The surface this binder covers joins several helices, bearing glutamate and arginine side chains, to an exposed loop of mostly nonpolar residues. It belongs to a Eubacteriales protein containing the C-terminal domain of sporulation initiation factor Spo0A.

Target sequence: MSMTTILETLRPFGITRCYKGFPLTVYAIHLAVMEEDRLEEITEKIYRETADHFGCKWTAVERNLRTVVSRAWQVNPDLLCRMAGYPLTAAPTASEFIEIIASYIIRSRQTS

The binder is an antibody Fv, with heavy and light variable domains that begin as: VH: QVQLQESGPGLVKPSETLSLTCTVSGFSISDHRLHWVRQAPGKGLEWLGVIQYDGSKVYNTPFTSRLTISVDTSKNQFSLKLSSVTAADTAVYYCARNLTGVLDHWGQGTLVTVSS VL: EIVLTQSPDFQSVTPKEKVTITCRASQSVETNLHWYQQKPDQSPKLLIKHASTLVSGIPSRFSGSGSGTDFTLTINSLEAEDAATYYCQQTNEWPLTFGQGTKLEIK

Modelled complex:
Amino acid sequence: MSMTTILETLRPFGITRCYKGFPLTVYAIHLAVMEEDRLEEITEKIYRETADHFGCKWTAVERNLRTVVSRAWQVNPDLLCRMAGYPLTAAPTASEFIEIIASYIIRSRQTS
Amino acid sequence: QVQLQESGPGLVKPSETLSLTCTVSGFSISDHRLHWVRQAPGKGLEWLGVIQYDGSKVYNTPFTSRLTISVDTSKNQFSLKLSSVTAADTAVYYCARNLTGVLDHWGQGTLVTVSS
Amino acid sequence: EIVLTQSPDFQSVTPKEKVTITCRASQSVETNLHWYQQKPDQSPKLLIKHASTLVSGIPSRFSGSGSGTDFTLTINSLEAEDAATYYCQQTNEWPLTFGQGTKLEIK
Repeated sequence: MSMTTILETLRPFGITRCYKGFPLTVYAIHLAVMEEDRLEEITEKIYRETADHFGCKWTAVERNLRTVVSRAWQVNPDLLCRMAGYPLTAAPTASEFIEIIASYIIRSRQTS
Repeated sequence: QVQLQESGPGLVKPSETLSLTCTVSGFSISDHRLHWVRQAPGKGLEWLGVIQYDGSKVYNTPFTSRLTISVDTSKNQFSLKLSSVTAADTAVYYCARNLTGVLDHWGQGTLVTVSS
Repeated sequence: EIVLTQSPDFQSVTPKEKVTITCRASQSVETNLHWYQQKPDQSPKLLIKHASTLVSGIPSRFSGSGSGTDFTLTINSLEAEDAATYYCQQTNEWPLTFGQGTKLEIK
């Protein structure tokens, strides 16, 4: 259910099933969408849990997300700023990207 | 636990430079931007600016000529300098953490009085 | 620069009653409007983000609504501890700006 929403949210940034690191990215965002309080402690509540699920180190999850962020910022920075609800002066961090996407999805489900 | 603590001199003479430091802990400095906000006694909140750990920043327009915000990542410290101060700069100064565009954690604030 | 105008500036209120505070923006901020509470001698505390999203740990008697230029913070069944000054803030564009504040006191 929320996986489909995450996929469609990421598509305008060129982040699709064929993208390396796609599963890690989708799962990390999924955790935040399912439990927004995780955003208060992203490393412990998102990066480490994602890493545990995929059998890798949490620093590899964070590094993968930085690559995803760089692509998103390159491909569609205006959309990322609109989703953030906050003017971005530079590419967001990996943590900010998860916050932006998850918060956007959560807010979108609460409207009308 | 997330902590932010402002520090610096409580009294500054007119025309001199106000200098403050915000020391942070309990979160990765690379994950969040930091804002400075002030509040004159009995008055409302006034946004001063924002900085990211890589030094990128935005200042509120009236302060662009007098305000310098900086970061020292090795010390987990953010700094504010406001030059050529007057009595109008007397205020409580806060640093605050950015989460999803909003200020989710604030320091205790430090009062700076500008007086002869 | 986006000016945020709050109403009222001050309100003396009775416990257990419903309180509403408004914030009007000089131009649309979409839903990029947030509410803070500041008790005397304390730092501001985030209550509501993105117009209507209640922050974790904030009592459910607080709610927010609105979009565009008109926003409302509501306290259902006011409690004594809610005596504070409330600020709206927009993040739609630089510079970030706050409303002038609304002070609530208990009768």

All structures here are computed, and the effect of each replacement is inferred from the predicted interface rather than measured. Numbering is sequential along each chain, and binder residues are marked heavy or light. Each variant is made from the parent sequence, the best design so far, and succeeds it only if predicted to bind better.

In the starting model, light Asn32, Thr91 and Trp94 and heavy Arg33 and Val58 meet the target loop between Gly85 and Thr89. On the helices, heavy Arg33, heavy Arg97 and light Lys49 pair with target Glu96, Glu40 and Glu36, respectively.

One would expect the heavy Arg33Trp variant to bind the target more weakly than the parent sequence does. The arginine, in CDR-H1, lies against target Tyr86 while forming its salt bridge to Glu96. Tryptophan offers a broad packing surface but no charge, and the model finds no reliable placement for the variant.

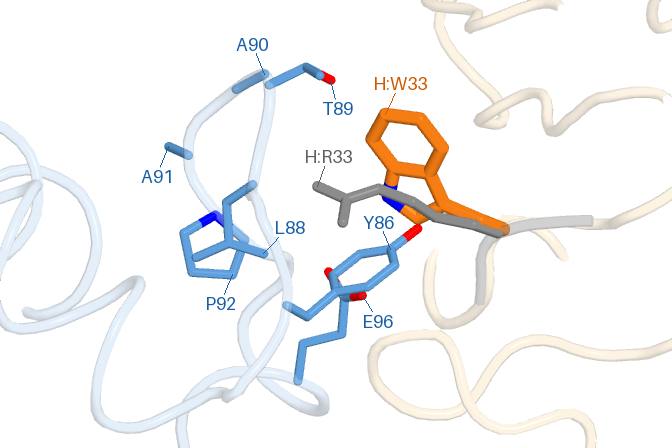
Heavy Arg33Trp, with the old side chain in gray, the new one in orange, and target residues including Tyr86 and Glu96 in blue. Each close-up shows one of several predicted models, with close polar atoms joined by dashes; a bond that most other predictions lack is treated as absent in the text.

For the heavy Arg33Ser variant, the predicted affinity declines. Serine is polar but neutral, and probably too short to reach either target Tyr86 or Glu96. The modelled complex is too uncertain to show what it touches instead.

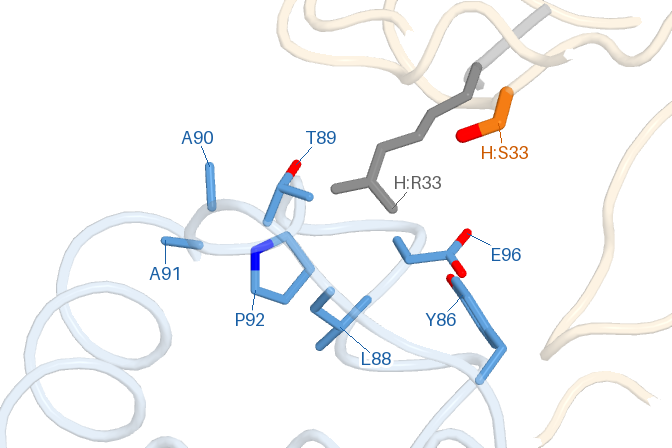
Heavy Arg33Ser beside target Tyr86, Glu96 and the loop from Leu88 to Pro92.

Applied to the parent sequence, heavy Gly101Ile is predicted to be roughly neutral for binding. This CDR-H3 glycine only grazes target Tyr86, whereas isoleucine rests against both Tyr86 and Ala84, and light Trp94 gains a hydrogen bond to the target Pro87 backbone. However, heavy Asp31 loses target Ser95 and heavy Val58 loses target Thr89. The gains and losses may cancel, and glycine stays.

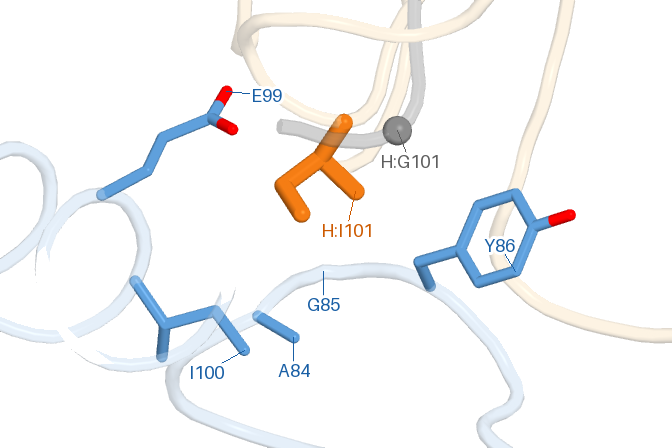
Heavy Gly101Ile near target Ala84, Gly85 and Tyr86.

As a binder, the light Lys49Arg variant is expected to be inferior to the parent sequence. The framework lysine forms a salt bridge with target Glu36. Arginine keeps the charge, so its larger, flatter end may be the difficulty, but there is no dependable structure of the variant to confirm this.

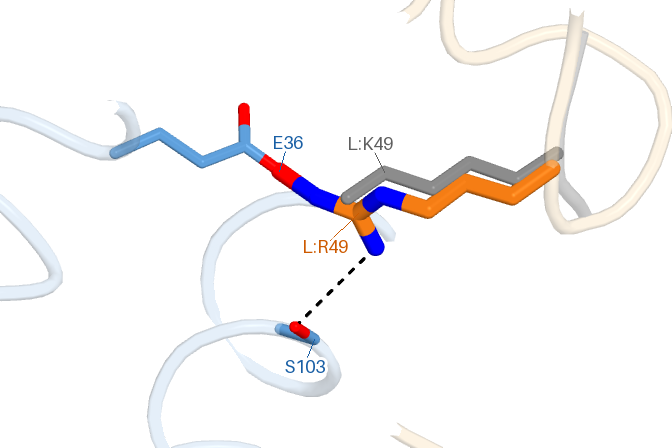
Light Lys49Arg with target Glu36 and Ser103.

Once heavy Ser30Phe/Arg33Gln is introduced, the Fv is predicted to bind far more loosely. In the parent, heavy Ser30 of CDR-H1 just brushes target Thr93; the variant has no well-defined binding mode. Neutral glutamine cannot reproduce the salt bridge to target Glu96, although the bulky phenylalanine may share the blame.

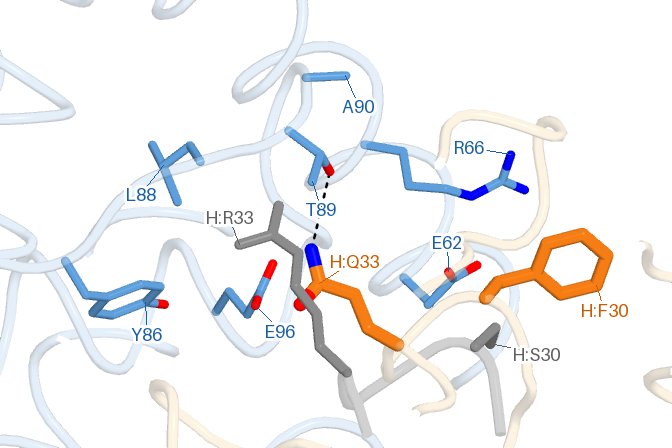
Heavy Ser30Phe/Arg33Gln with target residues including Glu62, Arg66, Tyr86 and Glu96.

Of the two, the parent sequence and the heavy Arg33Phe variant, the better predicted binder is the parent, by a wide margin. A phenyl ring could in principle stack on target Tyr86, but it offers Glu96 no countercharge, and no convincing complex emerges. Small and aromatic replacements alike fall short here, suggesting a need for both reach and positive charge.

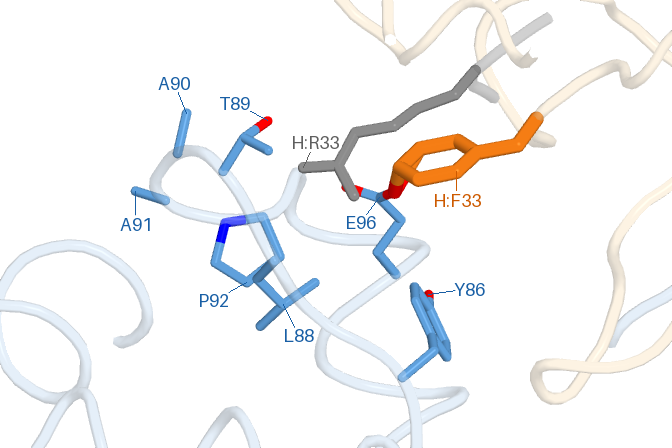
Heavy Arg33Phe beside target Tyr86, Leu88 and Glu96.

Compared with the parent sequence, the heavy Asn98Leu variant would be expected to bind more tightly. The CDR-H3 asparagine makes only glancing contact with target Tyr86 and Glu96, while leucine settles against the tyrosine. A nonpolar side chain of similar size plausibly suits the aromatic ring better, enough to outweigh the loss of contact with target Thr89 by heavy Val58 and light Trp94. This variant becomes the parent sequence.

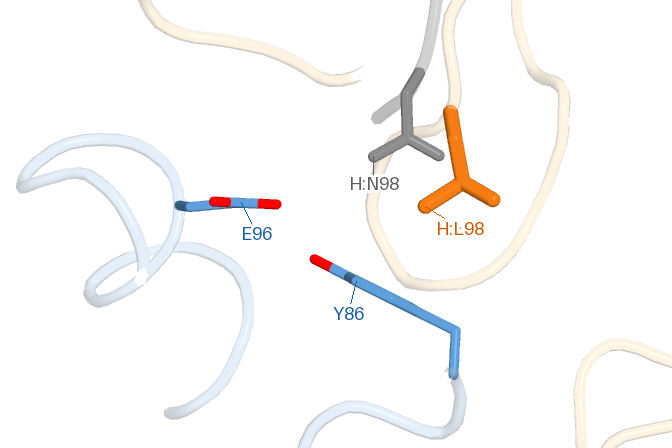
Heavy Asn98Leu with target Tyr86 and Glu96.

For the heavy Asp31Ile variant, the computed affinity holds about steady. In the current parent, this CDR-H1 aspartate makes a backbone hydrogen bond to target Thr93 but sits near the like charge of Glu62. Isoleucine does neither and merely skims target Ile42, Thr43 and Ser95. Relief of repulsion may balance the lost bond, and the aspartate is retained.

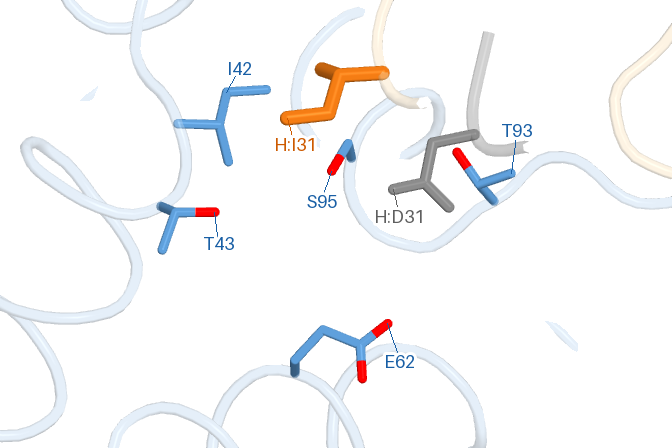
Heavy Asp31Ile among target Ile42, Thr43, Glu62, Thr93 and Ser95.

Applied to the parent sequence, light Ser52Asp has little effect on modelled binding. Serine and aspartate at this CDR-L2 position both scarcely reach target Thr111, so the added charge apparently finds no partner. The replacement is not carried forward.

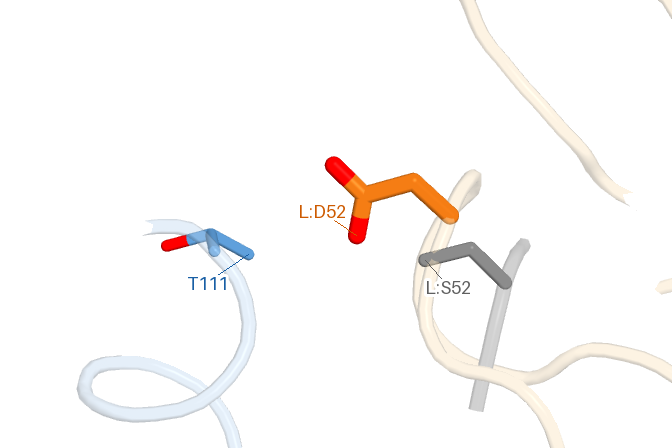
Light Ser52Asp next to target Thr111.

In terms of predicted binding, light Thr91Ile makes the Fv inferior to the parent sequence. The CDR-L3 threonine lies against target Tyr86 and hydrogen-bonds to the backbone of Gly85. Isoleucine preserves the packing but has no hydroxyl and loses the bond. New hydrogen bonds from heavy His32 to target Glu99 and from light Thr53 to target Gln110 seem not to compensate.

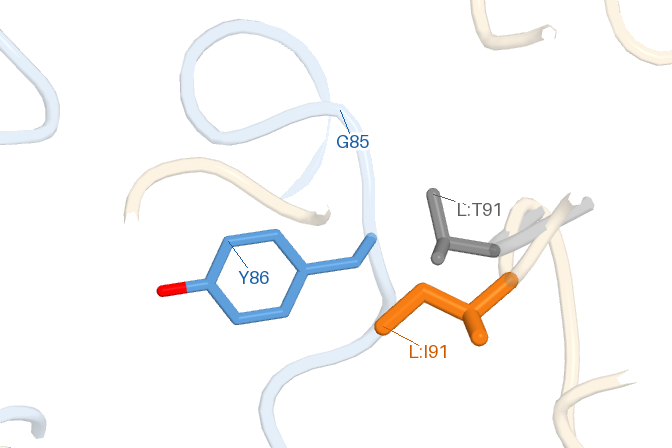
Light Thr91Ile with target Gly85 and Tyr86.

With heavy Ser30Arg/Arg33Phe in place, the Fv is expected to hold the target much more loosely. By now heavy Arg33 hydrogen-bonds to the target Pro87 backbone as well as engaging Tyr86 and Glu96, while heavy Ser30 remains at the fringe near Thr93. The variant cannot be placed with confidence. Heavy Arg33Phe alone also carries a large predicted penalty, and an arginine three positions away evidently does not rescue it.

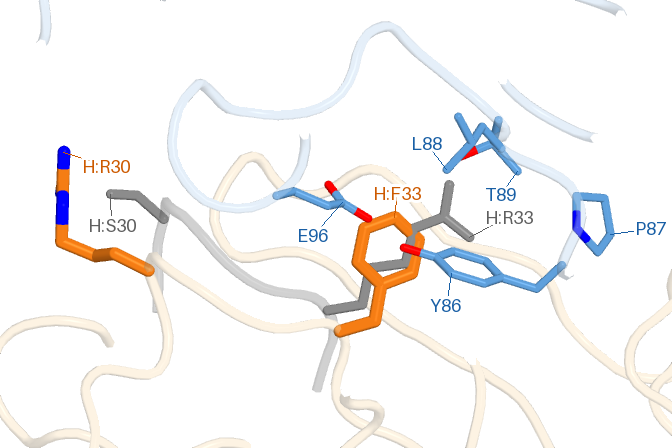
Heavy Ser30Arg/Arg33Phe with target Tyr86 through Thr89 and Glu96.

Between the parent sequence and the light Lys49Met variant, neither is clearly the better predicted binder. Methionine gives up the salt bridge to target Glu36 and makes no consistent contact in return. That bridge therefore seems dispensable, and the earlier penalty for arginine more likely reflects its shape or bulk than a lost ion pair. Lysine remains.

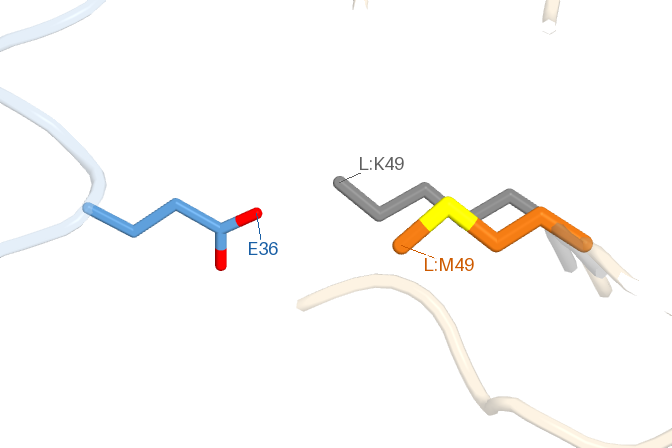
Light Lys49Met with target Glu36.

One would expect the heavy Leu99Trp/light Thr91Asp variant to bind far more weakly than the parent sequence. Heavy Leu99, in CDR-H3, rests on target Glu99, and light Thr91 holds the target loop at Gly85 and Tyr86. Tryptophan may be too large, or aspartate may bury a charge against the loop. With both changed together and no trustworthy model of the complex, the causes cannot be separated.

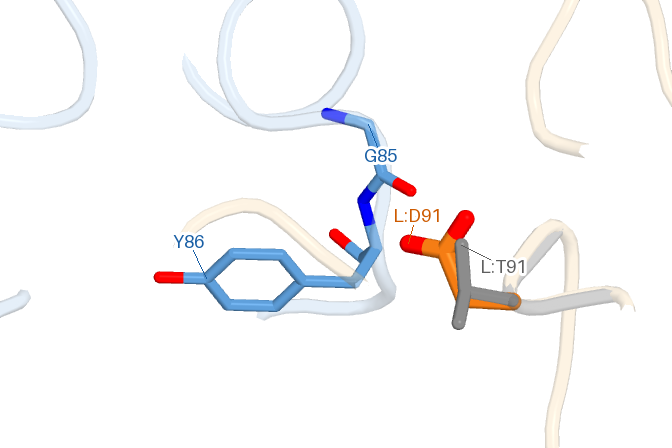
Light Thr91Asp near target Gly85 and Tyr86, with the variant laid onto the parent's pose.

For the heavy Tyr53Ser variant, the predicted affinity improves. The CDR-H2 tyrosine presses against target Thr93, whereas serine only lightly approaches Ala91, Thr93 and Glu96. These contacts do not readily explain the gain, though a smaller residue may ease crowding beside the loop. The replacement joins heavy Asn98Leu in the parent sequence.

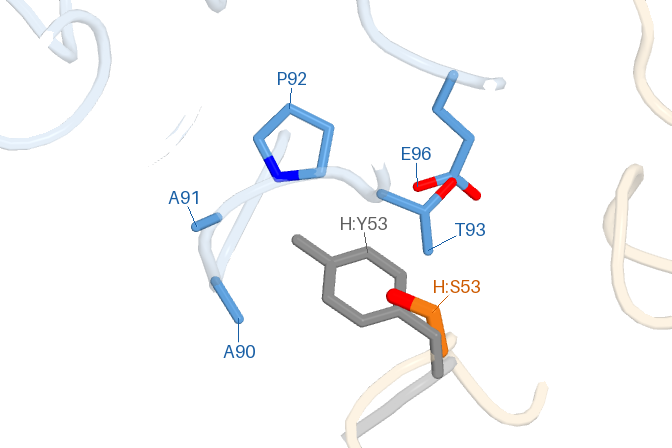
Heavy Tyr53Ser with target Ala90 through Thr93 and Glu96.

Applied to this parent, heavy Leu99Phe/light Trp94Leu is predicted to favor binding. Where heavy Leu99 packs against target Glu99 alone, phenylalanine also reaches Leu39 and Glu40. In CDR-L3, light Leu94 keeps the contact that tryptophan makes with target Pro87. Heavy Arg33 gains packing and a hydrogen bond to the backbone at target Leu88, heavy Asp31 meets target Ser95, and light Lys49 loses its bridge to target Glu36. The wider reach of the phenyl ring is a plausible cause, but neither replacement is tested alone. Both are kept.

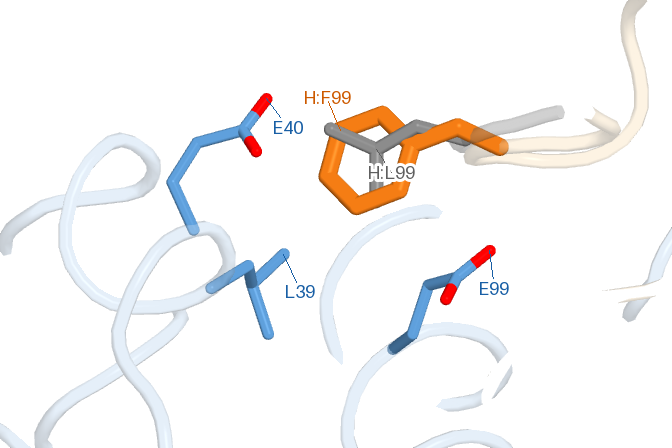
Heavy Leu99Phe with target Leu39, Glu40 and Glu99.

The best design overall carries heavy Tyr53Ser/Asn98Leu/Leu99Phe and light Trp94Leu, and it is predicted to bind far better than the starting Fv.

Final sequence: VH: QVQLQESGPGLVKPSETLSLTCTVSGFSISDHRLHWVRQAPGKGLEWLGVIQSDGSKVYNTPFTSRLTISVDTSKNQFSLKLSSVTAADTAVYYCARLFTGVLDHWGQGTLVTVSS VL: EIVLTQSPDFQSVTPKEKVTITCRASQSVETNLHWYQQKPDQSPKLLIKHASTLVSGIPSRFSGSGSGTDFTLTINSLEAEDAATYYCQQTNELPLTFGQGTKLEIK

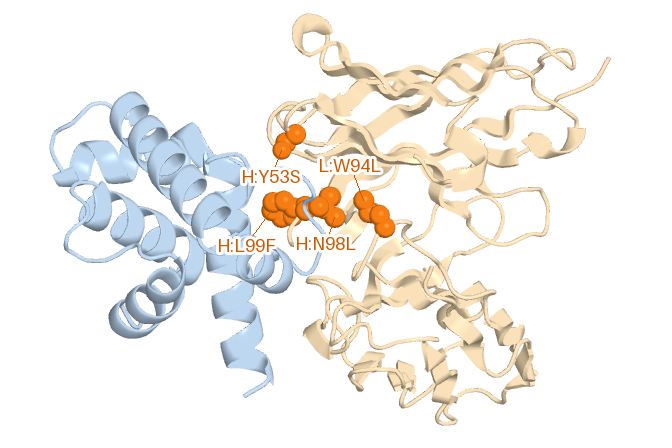
The whole final complex, with the target in pale blue, the binder in pale orange, and the side chains that differ from the start as orange spheres.

The predictions favor a binder that surrounds target Tyr86 and hydrogen-bonds to the backbone of its loop. Arginine at heavy 33 is central: in the final model it lies against target Tyr86 and Leu88, bonds to the backbone of Leu88 and Ala90, and pairs with Glu96. Leucine at heavy 98 adds nonpolar packing on the tyrosine alongside light Leu96, while heavy His35 and Gln52 hydrogen-bond to it. Light 91 is best served by threonine, whose hydroxyl can engage the target Gly85 backbone. Heavy 53 favors a small polar side chain, and its serine ends up bonded to target Glu96. Phenylalanine at heavy 99, spread over target Leu39, Glu40 and Glu99, is favored together with leucine at light 94, against target Pro87.

The same predictions argue against neutral residues at heavy 33, whether small or aromatic, as well as isoleucine at light 91, arginine at light 49, and the combination of tryptophan at heavy 99 with aspartate at light 91. Removing charge at heavy 31 or light 49, adding it at light 52, or enlarging heavy 101 makes little predicted difference.